The target is bacterial 50S ribosomal protein L29: MADLKIKDITKLETWNIKELRKLRMTINNRINEFENSSKQKELAKSNPLQNKNLDELKEILEKVLKAERELTTQNR

The starting binder is a nanobody: EVQLVESGGGLVQPGRSLTLSCAASGFTLSKYEMGWYRQAPGKQRELVAAIAYDSPNYADSVKGRFTISRDNAKNSIYLQMNSLRPEDTALYYCAAISLSNIRFYWGQGTQVTVSS

A model of the two together, with the target as the first chain:
């Protein structure tokens, strides 16, 4: 297994663009699972998204999108 | 009325390419995360690719083979699918996620079948 890093999701502004994009992908899938009443995929125990409810996922998604916008605006 | 209309699906041989299109009406794309999801027979629907603020993300299984793009002038998104494999066979859905309230809007889907 590649090196796993435990990242503090309360400090998303410190994450790089690759980390943010991967987190957004996981959030998008979990929200989709809630919307479709599908069984959620099990994540690693250390994953900060394990056991988050729908409202928490939406809140984190907003923060991820804000962080991504700031990084992509810098590069433009 | 919010509408998403997918097109471009079909039957293709392994190793070939397809481009999916999704035309949106009733809203401005820049206020949404736009994406492609797929559902294979007997499986849950899963994210393939999504884009917001010119920031794409991809499922690991398609990274390097698929490219999502957005054309705000045409109010459309695209999925360029290269090096197609049989496991890419699925019903592909266009989706829009409102950035203000994180609500999903879905198209009807377009079938992609990769088989010899």
């Amino acid at each position: 297994m590649a090196d796993l890093k435990i990242k503090d999701i309360t400090k998303l502004e410190t994450w790089n663009i690759k980390e943010l994009r991967k987190l957004r992908m996981t959030i998008n899938n979990r929200i989709n699972e809630f919307e479709n009443s599908s069984k959620q995929k099990e994540l690693a125990k250390s994953n900060p998204l394990q056991n988050k409810n729908l409202d928490e996922l939406k809140e984190i998604l907003e923060k991820v999108l804000k962080a991504e916008r700031e990084l992509t605006t810098q590069n433009r | 009325e919010v509408q998403l209309v997918e097109s471009g699906g079909g039957l293709v041989q392994p190793g070939r390419s397809l481009t999916l299109s999704c035309a949106a009406s009733g809203f401005t794309l820049s206020k949404y995360e736009m994406g492609w999801y797929r559902q294979a027979p007997g499986k849950q629907r899963e994210l393939v690719a999504a884009i917001a603020y010119d920031s794409p993300n991809y499922a690991d299984s398609v990274k390097g083979r698929f490219t999502i793009s957005r054309d705000n002038a045409k109010n459309s998104i695209y999925l360029q699918m290269n090096s197609l494999r049989p496991e890419d066979t699925a019903l592909y859905y266009c989706a829009a996620i409102s950035l203000s309230n994180i609500r999903f809007y879905w198209g009807q889907g377009t079938q992609v079948t990769v088989s010899s």

The site is largely helical. On the target, Arg21 and Arg24 offer charge and hydrogen bonds, while Met25, Ile31, Leu61 and Leu65 offer nonpolar surface. The nanobody meets them with its three binding loops (CDR1, CDR2 and CDR3) and part of its framework. Numbering runs sequentially along each chain, without an antibody scheme.

All structures and outcomes here are computational predictions, and none comes from an experiment. Each candidate is built on and compared with the baseline, the best design so far.

## Candidate 1

The E33Q/P56W/F104Q variant is predicted to form a weaker complex than the starting baseline. In the baseline, binder Glu33 forms a salt bridge with target Arg24, and binder Phe104 rests against target Ile31 and Glu35. The glutamines remove a charge and an aromatic ring, while tryptophan adds bulk near target Arg21. The variant cannot be placed reliably, and any of these could be responsible.

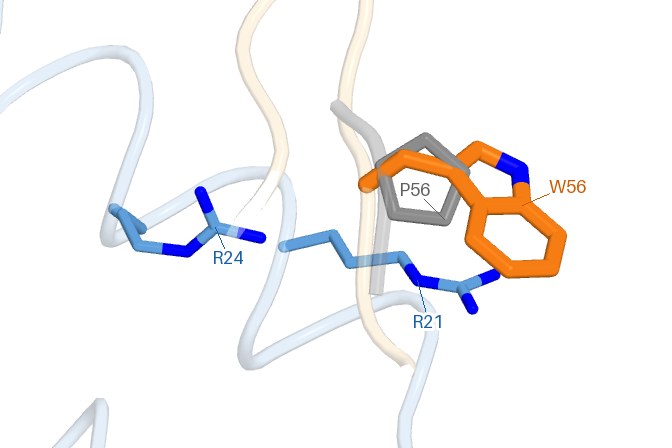
P56W near target Arg21 and Arg24, overlaid on the baseline pose, with the old side chain gray, the new one orange and target residues blue. These views use one predicted model apiece and draw its polar contacts as dashes; a bond that most other predictions lack is treated as absent in the text.

## Candidate 2

The A52L/Y53V variant binds less tightly than the baseline in the prediction. In CDR2, Ala52 only grazes the target, while Tyr53 lies against target Leu65 and Arg69. Valine may fall short of that surface, or leucine may crowd it, but no dependable structure settles the matter.

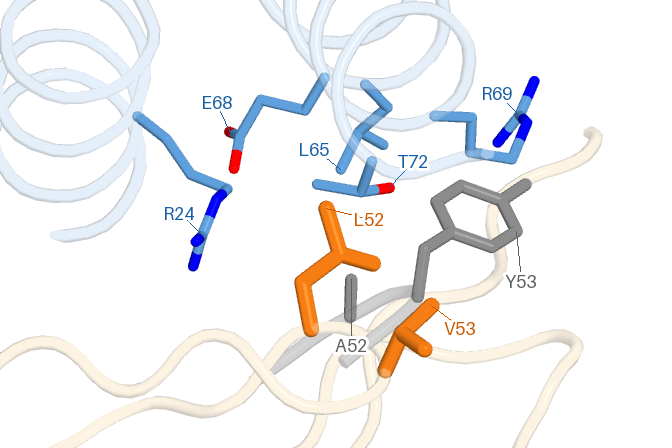
A52L/Y53V beside target Arg24, Leu65 and Arg69.

## Candidate 3

For F104H, the computed strength of binding shrinks. Histidine keeps a ring at this CDR3 position but is smaller and more polar. Its placement is uncertain, yet this lone substitution suggests that target Ile31 prefers a hydrophobic partner.

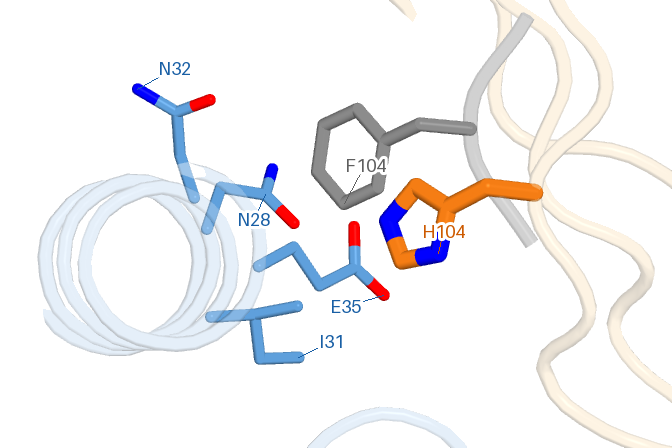
F104H beside target Ile31 and Glu35.

## Candidate 4

Y53F/D54E/N57S is expected to raise affinity. Binder Phe53 still covers target Leu65 and Arg69, so the hydroxyl seems dispensable, and binder Glu54 remains peripheral. Binder Ser57 stays against target Arg21 and Met25, but trades asparagine's hydrogen bond to the Arg21 backbone for one to target Arg24. Framework Leu47 also gains packing against target Asn29. No substitution can be credited alone, and all three enter the baseline.

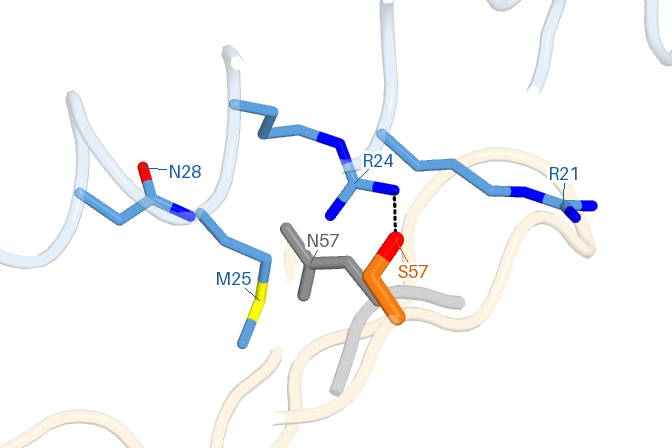
N57S among target Arg21, Arg24 and Met25.

## Candidate 5

The binder bearing I51V is predicted to engage the target about as tightly as the baseline does. Either side chain merely brushes target Arg24. Binder Phe53 gains contact with target Glu68, perhaps offsetting contacts that binder Pro56 and Ser57 lose with target Arg21 and Arg24. The baseline keeps Ile51.

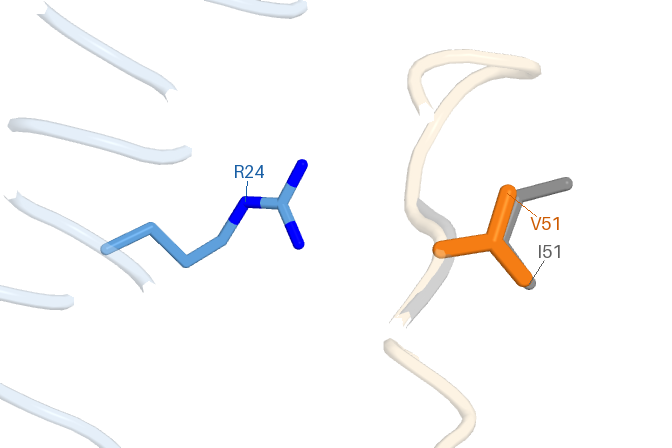
I51V near target Arg24.

## Candidate 6

With S55Q/P56Y, the modelled complex is far weaker. Binder Ser55 normally hydrogen-bonds to target Arg21 and Glu68, and the backbone at binder positions 55 and 56 bonds to target Arg24 and Arg21. Two larger side chains may disturb this close polar network, although the variant's arrangement is unresolved.

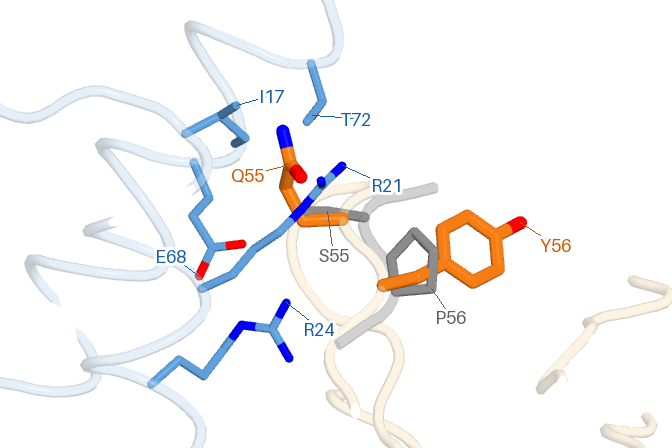
S55Q/P56Y overlaid on the baseline pose, near target Arg21, Arg24 and Glu68.

## Candidate 7

The I97L/I102P/F104Y variant is predicted to bind less tightly. In CDR3, Ile97 makes little contact, whereas Ile102 nestles against target Lys58, Leu61 and Glu62. Proline could bend the loop and shrink that contact, and tyrosine adds a hydroxyl near target Ile31. Without a trustworthy pose, both explanations remain conjecture.

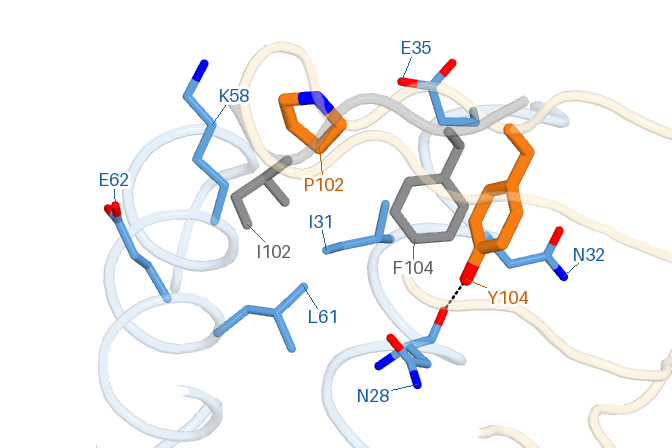
I102P/F104Y with target Ile31, Glu35, Lys58 and Leu61.

## Candidate 8

For E33S, predicted binding strength falls sharply. In CDR1, Glu33 pairs with target Arg24 and hydrogen-bonds to target Asn28. Serine is neutral and probably too short to do either job. No reliable pose emerges, but the substitution stands alone, so it singles out this glutamate as important.

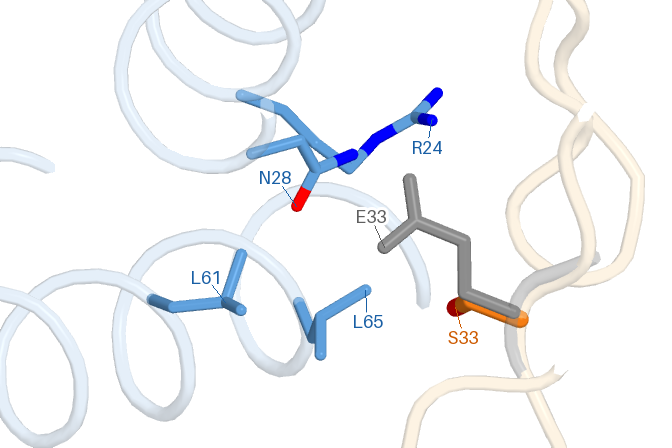
E33S overlaid on the baseline pose, near target Arg24 and Asn28.

## Candidate 9

S55F/Y58F is expected to leave affinity roughly intact. Binder Phe55 gives up serine's side-chain hydrogen bonds and instead lies against target Ile17, Arg21, Glu68 and Thr72. Binder position 58 still only skims target Met25, and some neighboring contacts shift. New packing plausibly compensates for lost polar bonds, and neither substitution is kept.

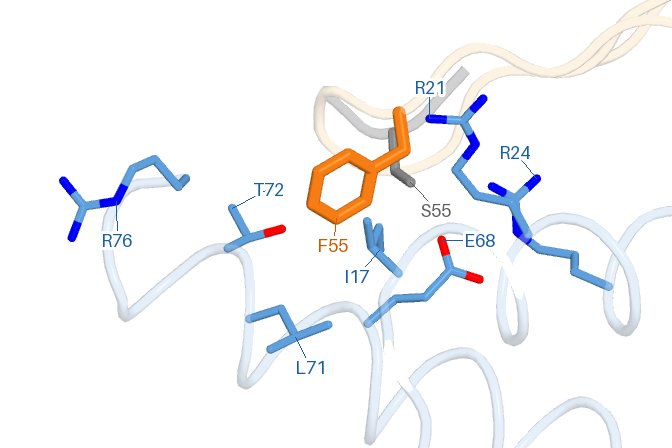
S55F among target Ile17, Arg21, Glu68 and Thr72.

## Candidate 10

The binder bearing E33R/P56D/F104L is predicted to engage the target far less tightly. Binder Arg33 puts a positive charge where glutamate paired with target Arg24, aspartate replaces a rigid proline, and leucine removes the ring beside target Ile31. Charge repulsion is a likely contributor, though the binding geometry is uncertain.

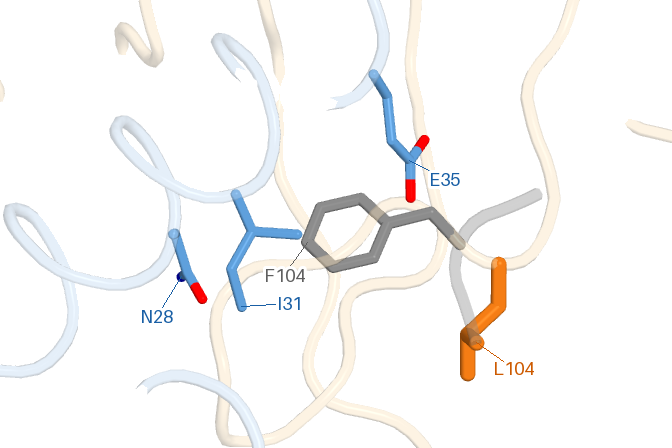
F104L overlaid on the baseline pose, near target Ile31 and Glu35.

## Candidate 11

The F53Y/S57N/I102L variant forms a weaker complex in the prediction. It restores the starting residues facing target Leu65 and Arg21, and changes the branching of the side chain against target Leu61. The reversions may undo the gain of candidate 4, but no clear pose shows which contacts change.

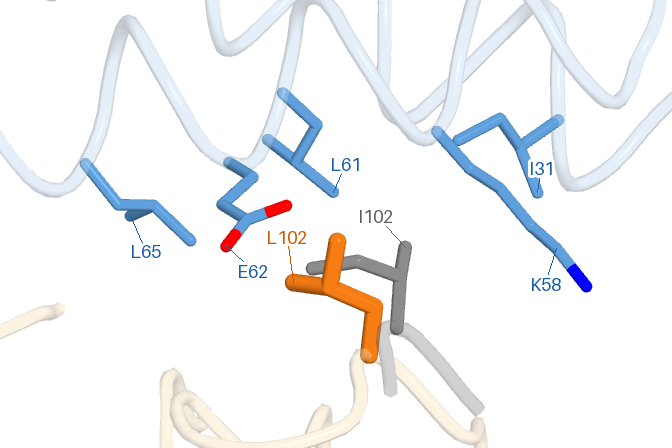
I102L beside target Lys58, Leu61 and Glu62.

## Candidate 12

The P56R/L99G/F104N variant is computed to bind far less tightly. Glycine removes the side chain that covers target Leu65, asparagine replaces the ring on target Ile31, and arginine brings positive charge near target Arg21. The variant has no convincing placement, and all three changes could contribute.

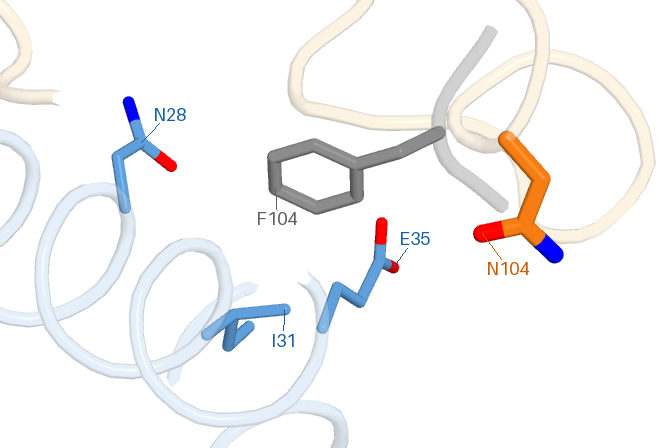
F104N overlaid on the baseline pose, near target Ile31 and Glu35.

## Candidate 13

For E33D/L99Y, modelled binding strength drops steeply. Aspartate keeps the charge but shortens the reach toward target Arg24, while tyrosine may be too bulky against target Leu65. Charge alone may not suffice at binder position 33, though the paired substitution and an unsettled pose leave this open.

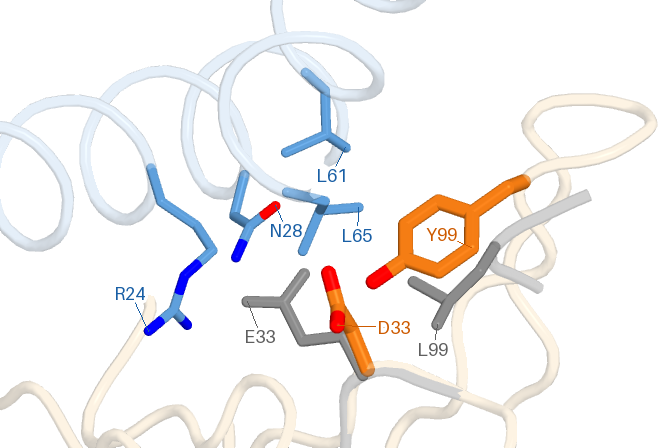
E33D/L99Y overlaid on the baseline pose, near target Arg24, Asn28 and Leu65.

## Candidate 14

F53V/Y58F/F104Y is expected to lower affinity greatly. The new contacts cannot be assigned with confidence. Y58F is tolerated in candidate 9, so suspicion falls on the ring lost from target Leu65 and Arg69 and the hydroxyl added near target Ile31. Binder Val53 and Tyr104 each appear in an earlier unfavorable candidate too.

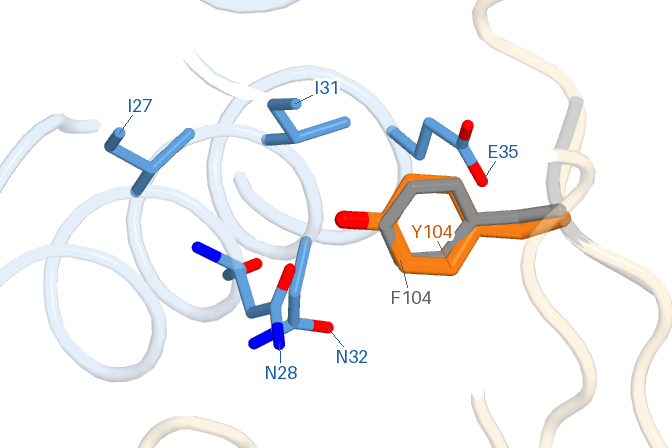
F104Y beside target Ile31, Asn32 and Glu35.

## Candidate 15

The binder bearing P56I is predicted to engage the target more tightly. Its backbone hydrogen bond to target Arg21 persists, while binder Leu47 loses packing on target Asn29 and binder Ser57 loses its bond to target Arg24. These contacts do not explain the gain, though replacing proline may let CDR2 relax. Ile56 joins the baseline.

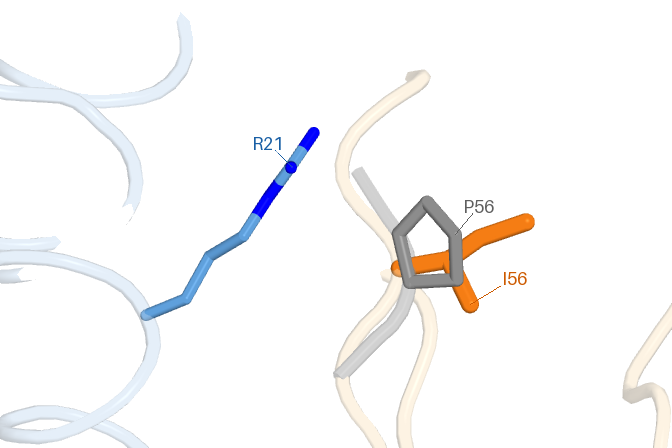
P56I beside target Arg21.

## Candidate 16

With I102L/R103K, the modelled complex is tighter. Binder Leu102 keeps contact with target Lys58 and Leu61 but loses Glu62, and neither residue at binder position 103 touches the target consistently. The contacts offer no clear cause, but the result suggests that Leu102 is not the main liability in candidate 11. Both substitutions carry forward.

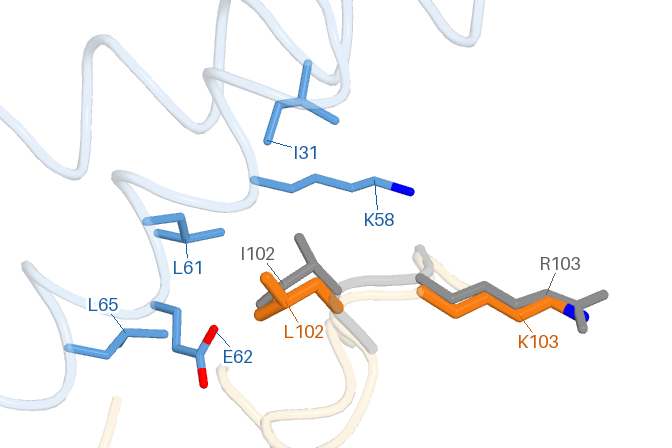
I102L/R103K near target Lys58, Leu61 and Glu62.

## Candidate 17

The A52V/I97N variant is predicted to bind more tightly. Binder Val52 packs against target Leu65, which alanine hardly reaches, while binder Asn97 remains marginal to target Asn28 and Leu61. Some contacts disappear, including that of binder Phe104 with target Glu35. Valine may fill a small gap where the leucine of candidate 2 could be too large, though neither is tested alone. Both substitutions are kept.

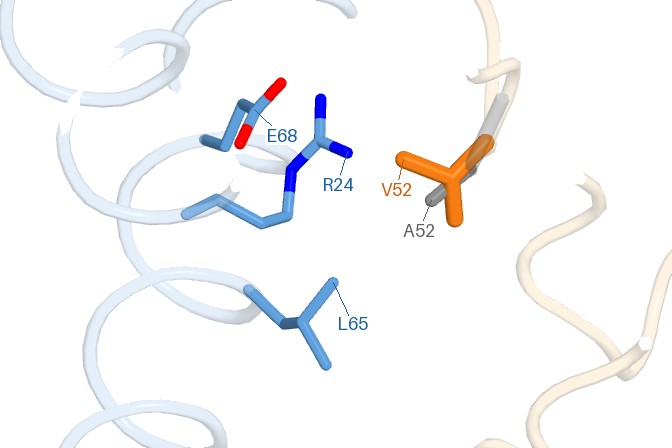
A52V beside target Arg24, Leu65 and Glu68.

## The resulting design

Candidate 17 is the best overall: EVQLVESGGGLVQPGRSLTLSCAASGFTLSKYEMGWYRQAPGKQRELVAAIVFESISYADSVKGRFTISRDNAKNSIYLQMNSLRPEDTALYYCAANSLSNLKFYWGQGTQVTVSS

It carries A52V/Y53F/D54E/P56I/N57S/I97N/I102L/R103K and is predicted to bind far better than the starting nanobody, with moderate confidence in the interface. In this model, binder Ser57 again bonds to target Arg24, binder Leu102 reaches target Glu62, and framework Asp60 forms a salt bridge with target Lys22.

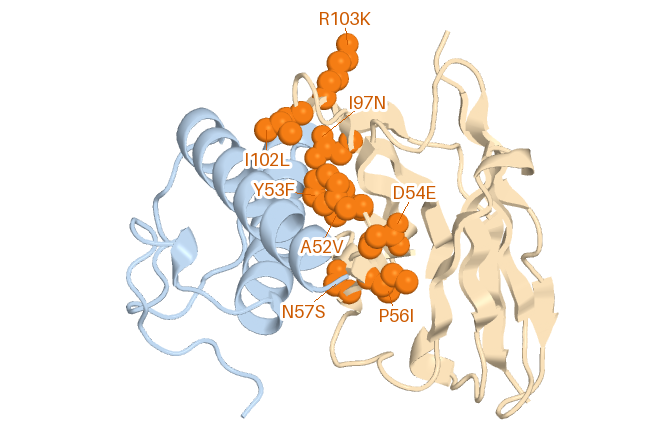
The final complex, with the target pale blue, the binder pale orange and side chains that differ from the start as orange spheres.

The predictions favor glutamate at binder position 33, facing target Arg24 and Asn28, and phenylalanine at 104, against target Ile31. Single substitutions support both. Combined substitutions suggest a hydrophobic cover for target Leu61 and Leu65, made of the binder's compact Val52, aromatic Phe53, and aliphatic Leu99 and Leu102. Near target Arg21, the favored binder has serines at 55 and 57 around Ile56, although phenylalanine is tolerated at 55. Framework Leu47 and Trp106 complete the interface at target Met25 and Asn32.

The predictions discourage removing or reversing the charge at binder position 33 and making 104 more polar. Less certainly, they also argue against losing the ring at 53, replacing the leucine at 99 with glycine or tyrosine, and placing proline at 102.